# Minibinder variants against a Streptomyces tetratricopeptide repeat protein

Our target is a tetratricopeptide repeat-containing protein from Streptomyces.

Target sequence: MAYELDTEIAAEYGTEHLNVVHIREVRGHLAHLMGDHAAALGWYLHTARLRATVQGPRHPDTEEATRRVYSLWRTVPAQDAHRLGTELLSTVTDIHGPDAPVALRTRRRLDSLVRNN

Starting minibinder: SPILLMAVIELEDGSLAIYIKIAGSDNDLDQVAFIWNPETGEDIYLTEEEARKYFPEGTPMKEVTKKDLQKLAEAIRQ

Every structure and binding effect here is a computed prediction, and none has been measured in an experiment.

## Trial 1: p.Phe34Gln

We begin on the binder's third strand, replacing Phe34 with glutamine. The starting design, our first incumbent, cannot be placed reliably on the target, so we cannot say what its residues touch. Predicted affinity falls. The variant's placement is uncertain too, so we can only suspect that this position prefers a nonpolar side chain.

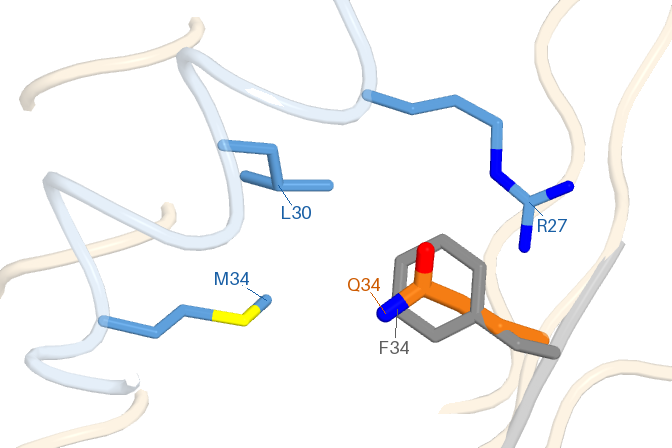
Here is p.Phe34Gln with target Arg27, Leu30 and Met34, the old binder overlaid on the new pose; the old side chain is gray, the new one orange and target residues blue. Here and below, any dashes link polar atoms that lie close in one sampled model; the description keeps to bonds found in a majority of the models.

## Trial 2: p.Leu69Trp

Next, Leu69 in the binder's second helix becomes a much larger tryptophan. This is a poorer predicted binder than the incumbent. Bulk may be the trouble, but we have no dependable contacts to check that against.

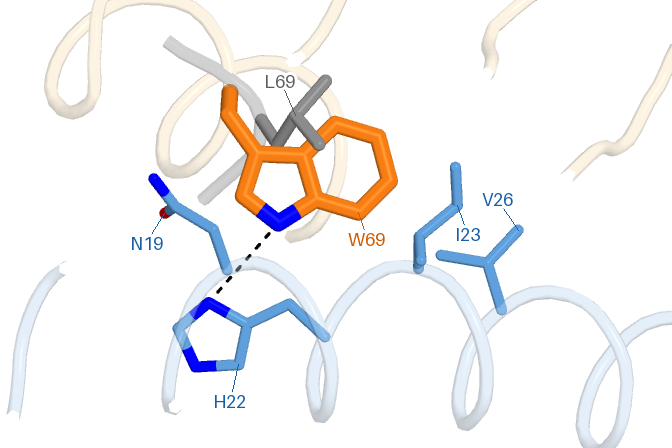
We see p.Leu69Trp with target Asn19, His22, Ile23 and Val26, the old binder overlaid on the new pose.

## Trial 3: p.Glu42Ser

On the binder's fourth strand, acidic Glu42 gives way to a small, neutral serine. Predicted affinity is essentially unchanged. The serine makes no consistent contact with the target, which may be why, and we keep the incumbent.

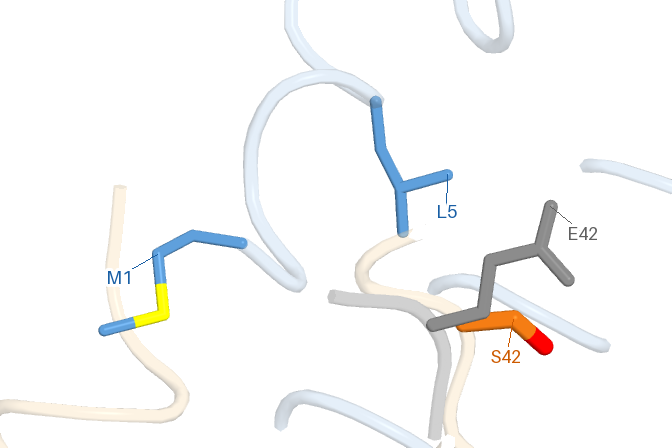
This view shows p.Glu42Ser with target Met1 and Leu5.

## Trial 4: p.Leu69Ile

Back at binder Leu69, isoleucine keeps the size and moves the branch point. The variant scores about level with the incumbent, which stays. Its placement remains uncertain, though a similar hydrophobic residue appears tolerable.

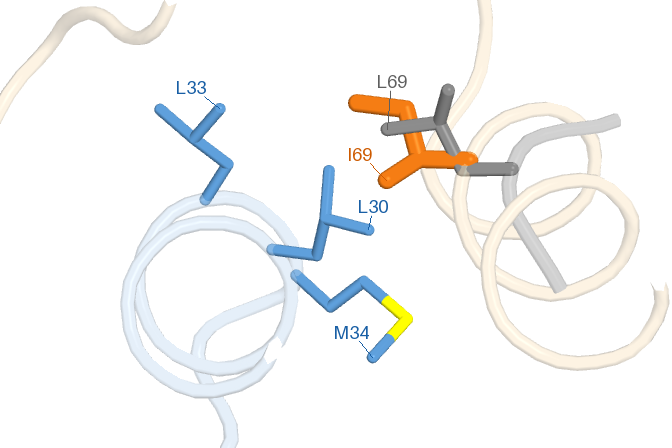
Target Leu30, Leu33 and Met34 accompany p.Leu69Ile.

## Trial 5: p.Ile20Asn/p.Leu29Val

Now we take two binder substitutions together: Ile20 on the second strand becomes asparagine, and Leu29 in a loop becomes valine. Predicted affinity decreases. Making a hydrophobic strand position polar could be costly, but no reliable contacts emerge, and we cannot separate the two effects.

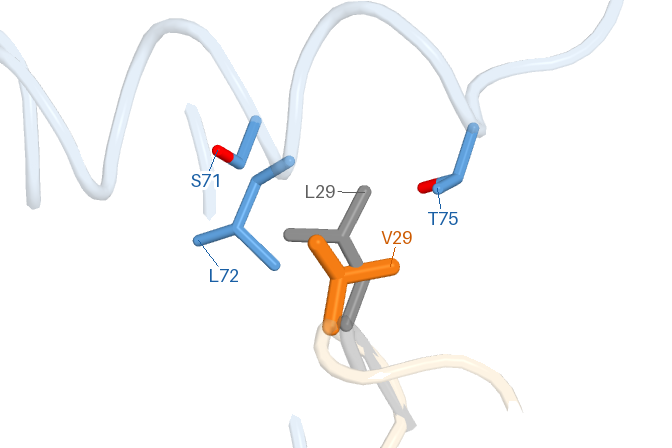
Here is p.Leu29Val with target Ser71, Leu72 and Thr75, the old binder overlaid on the new pose.

## Trial 6: p.Asp30Ile/p.Gln70Leu

Two polar binder residues turn hydrophobic: loop residue Asp30 becomes isoleucine, and Gln70 in the second helix becomes leucine. The variant is predicted to bind more weakly. With no trustworthy arrangement of the complex, the cause stays open.

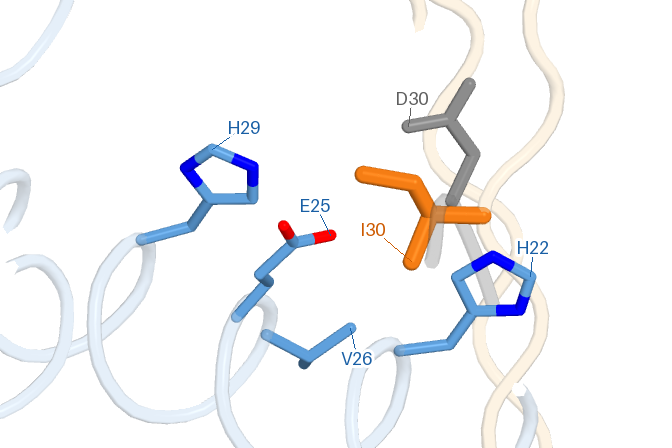
We see p.Asp30Ile with target His22, Glu25, Val26 and His29, the old binder overlaid on the new pose.

## Trial 7: p.Leu4Met

On the binder's first strand, Leu4 becomes the more flexible methionine. Predicted affinity holds about steady. The methionine rests against target Leu33, perhaps doing no more than leucine could, and the starting design remains our incumbent.

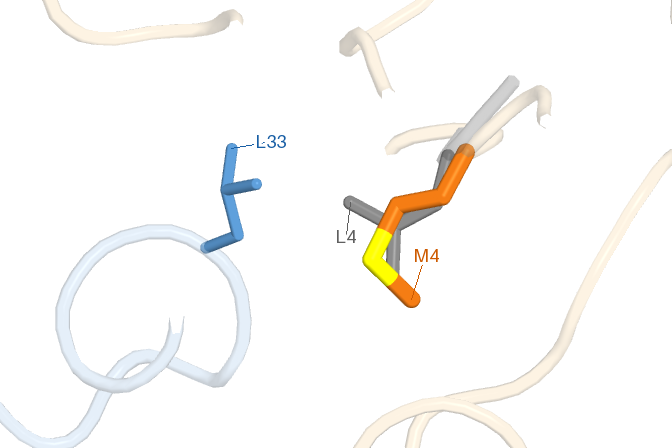
This view shows p.Leu4Met with target Leu33.

## Trial 8: p.Asp43Val

Returning to the binder's fourth strand, we exchange Asp43, whose contacts are unknown, for valine. Predicted affinity rises sharply, and this variant becomes the incumbent.

We now have an interface to look at. The backbone of binder Val43 hydrogen-bonds to target Asn19 and His22, and the residue nestles against His22, Ile23 and Val26 on that target helix. Valine suits a strand, and it probably fits this largely nonpolar patch far better than a charged group that is costly to bury.

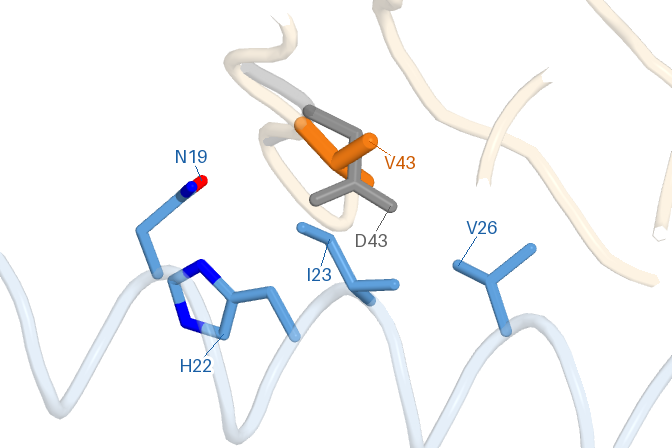
Here is p.Asp43Val with target Asn19, His22, Ile23 and Val26, the old binder overlaid on the new pose.

## Trial 9: p.Leu69Tyr/p.Ala73Tyr

In the incumbent's second helix, Leu69 leans on target Met34, while Ala73 only grazes target Arg27 and Leu30. Both become tyrosine. The variant scores far below the incumbent and loses its well-defined placement. Two large rings may crowd this helix face, though either could be responsible.

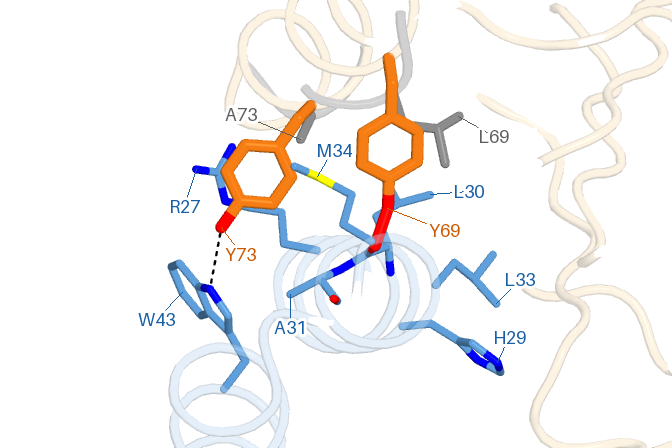
We see p.Leu69Tyr/p.Ala73Tyr with target residues including Arg27, Leu30, Leu33 and Met34.

## Trial 10: p.Ile44Val/p.Leu69Lys

Binder Ile44, on the fourth strand and just brushing target His22, shrinks to valine, while binder Leu69, against target Met34, becomes lysine. Predicted affinity falls steeply. The complex again becomes uncertain. A charge at a hydrophobic contact is the likelier culprit, but this pair cannot establish that.

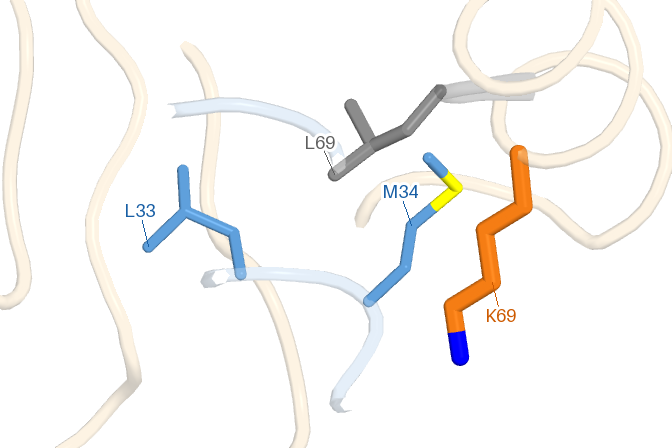
This view shows p.Leu69Lys with target Leu33 and Met34, the variant overlaid on the incumbent's pose.

## Trial 11: p.Leu69Arg

This time binder Leu69, the partner of target Met34, changes alone, to arginine. We get a far poorer predicted binder, with no reliable placement. Taken together, our trials at this position suggest that it needs a hydrophobic side chain of roughly leucine's size.

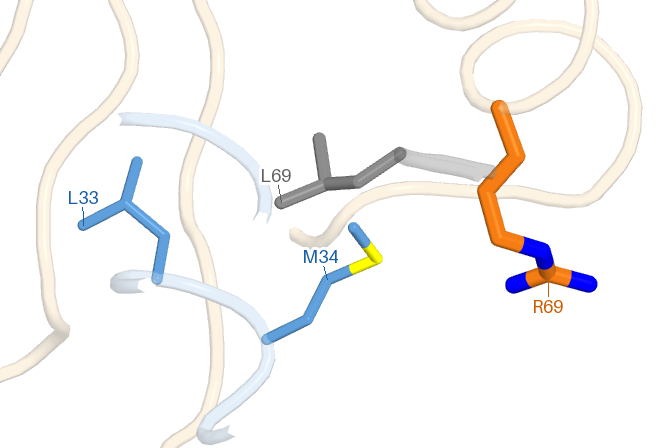
Here is p.Leu69Arg with target Leu33 and Met34, the variant overlaid on the incumbent's pose.

## Trial 12: p.Phe34Ile/p.Arg77Thr

Binder Phe34, which touches target Val26, becomes isoleucine. Arg77, in the binder's second helix, lies against another positive charge, target Arg27, and becomes threonine. Predicted affinity increases, and we carry both substitutions forward.

Binder Ile34 still meets target Val26, and binder Thr77 hydrogen-bonds to target Arg27. Elsewhere, binder Gly41 gains a backbone hydrogen bond to target Asn19, while binder Ile76 loses its contact with target Arg27. Relief of charge repulsion is plausible, as is a better fit on the strand, and neither substitution can take sole credit.

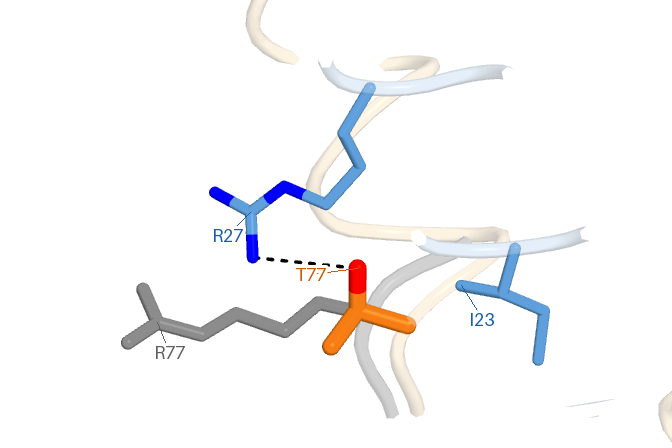
Target Ile23 and Arg27 accompany p.Arg77Thr.

## Trial 13: p.Leu29Val/p.Val43Leu

Binder Leu29 touches target Ser71 and Leu72, with backbone hydrogen bonds to target His29 and His32; it becomes valine. Binder Val43, now resting on target His22 and Ile23, becomes leucine. Predicted affinity hardly moves, so the incumbent stays.

Both positions keep their backbone hydrogen bonds. Binder Val29 lets go of target Ser71, while binder Leu43 reaches target Val26. The changes may offset each other, or each may matter little.

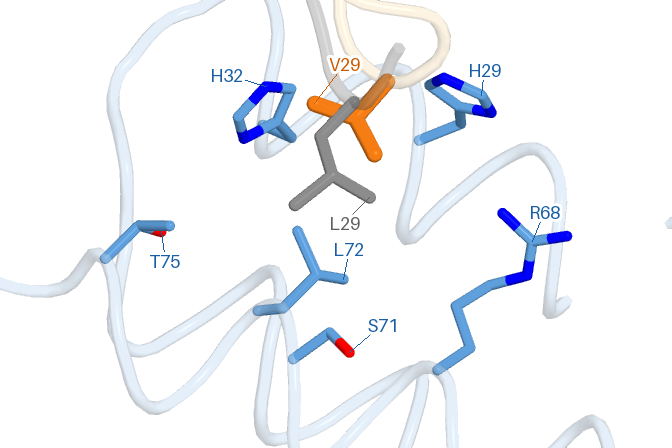
We see p.Leu29Val with target residues including His29, His32, Ser71 and Leu72.

## Trial 14: p.Gln31Asn

Gln31, on the binder's third strand, makes a backbone hydrogen bond to target His29. What happens when we shorten it to asparagine? The variant scores below the incumbent.

That bond disappears and the asparagine only skims target Leu33, although binder Leu29 picks up a contact with target Arg68. Asparagine is less at home in strands, so it may shift the local backbone.

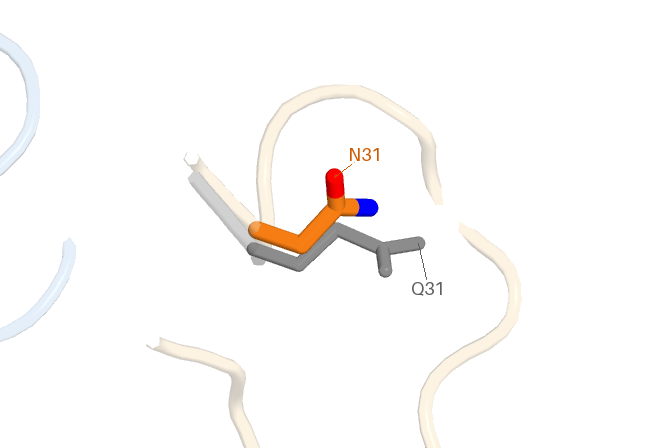
This view shows p.Gln31Asn, with no target residue near enough to draw.

## Trial 15: p.Tyr45Ile

Tyr45, on the binder's fourth strand, lies against target Glu25 and Val26 and hydrogen-bonds to their backbone. We replace it with isoleucine. The variant is predicted to bind more tightly and becomes the incumbent.

The isoleucine keeps only the contact with target Val26, and binder Leu29 and Gln31 lose their backbone hydrogen bonds to target His29. So contacts alone do not explain the gain. Perhaps a compact, strand-favoring side chain sits more comfortably against this helix.

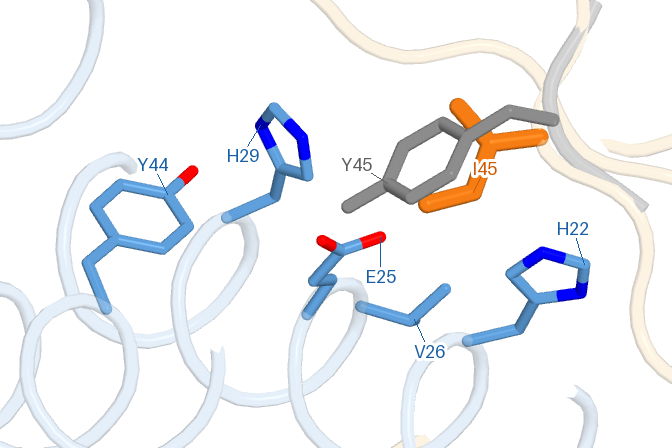
Here is p.Tyr45Ile with target His22, Glu25, Val26, His29 and Tyr44.

## Trial 16: p.Val32Asn

Val32, on the binder's third strand, sits against target His29 and becomes asparagine. Predicted affinity decreases. The contact survives, and binder Leu29 even gains one with target Leu72, so the reason is not obvious. The cost may come from partly burying an amide or weakening the strand.

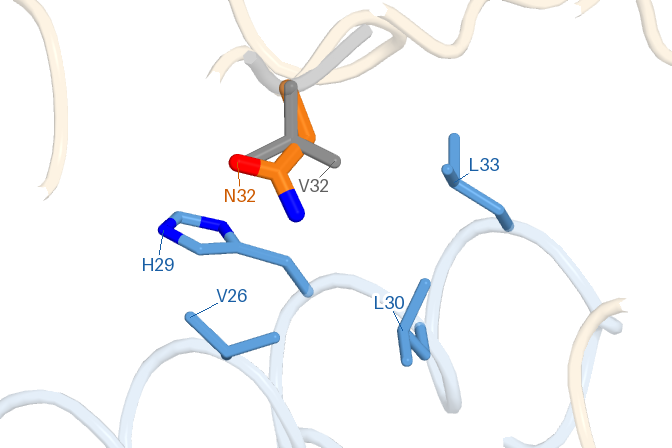
Target Val26, His29, Leu30 and Leu33 accompany p.Val32Asn.

## Trial 17: p.Asp30Ser

In the binder's loop, Asp30 hydrogen-bonds to target His32, and we swap it for serine. This variant is predicted to bind more weakly. The serine loses that bond and has only a glancing contact with target Leu33. Aspartate probably suits the histidine, which also fits the decline when isoleucine stands here in trial 6.

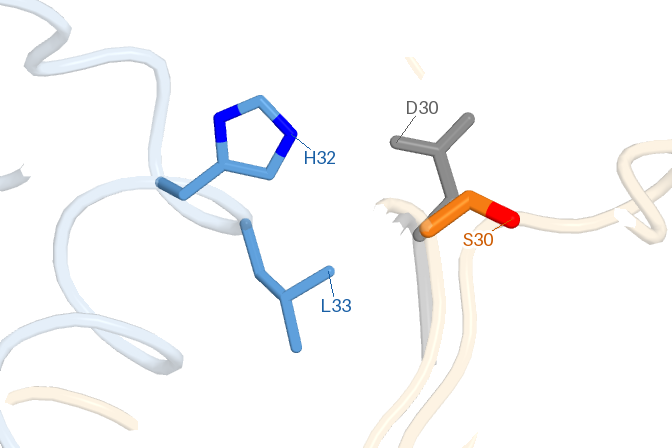
We see p.Asp30Ser with target His32 and Leu33.

## The design with p.Phe34Ile/p.Asp43Val/p.Tyr45Ile/p.Arg77Thr

The incumbent from trial 15 is our best overall, a far better predicted binder than the start, with a confidently modelled interface.

Final sequence: SPILLMAVIELEDGSLAIYIKIAGSDNDLDQVAIIWNPETGEVIILTEEEARKYFPEGTPMKEVTKKDLQKLAEAITQ

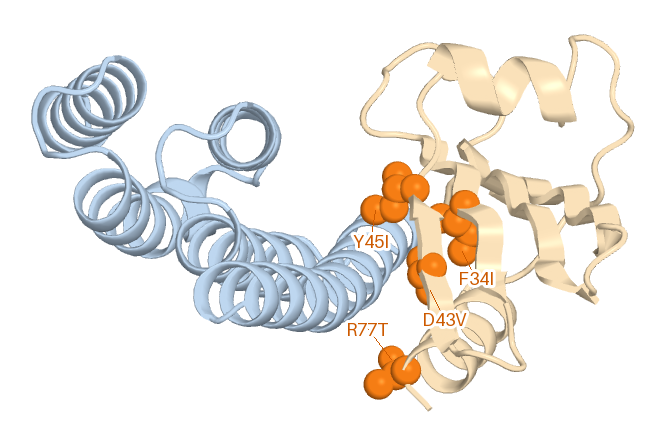
In the whole final complex, the target is pale blue, the binder pale orange, and side chains differing from the start are orange spheres.

So what does this target want? The predictions favor medium-sized aliphatic side chains along its helical surface. The clearest case is binder position 43, where valine, or apparently leucine, covers target His22 and Ile23. Binder Ile34 and Ile45 meet target Val26, and binder Val32 meets target His29. Binder Leu69 belongs against target Met34. The model also places binder Leu4, Ile20 and Ile22 on target Leu33, binder Leu72 on target Leu30, and binder Ile76 on target Ile23, though these are largely untested.

Around that core, the predictions favor polar partners: the binder's backbone at Gly41 and Val43 for target Asn19, with the latter also serving target His22; binder Asp30 and the Leu29 backbone for target His32; and a neutral hydrogen-bonding residue at binder position 77 for target Arg27. Binder Lys66 adds a hydrogen bond to the backbone of target Met34.

On the binder, the predictions argue against aspartate at 43, charge or large rings at 69, asparagine at 31 or 32, glutamine at 34, and probably a positive charge at 77. As position 45 suggests, a well-fitting hydrophobic side chain can be worth more to predicted affinity than extra hydrogen bonds.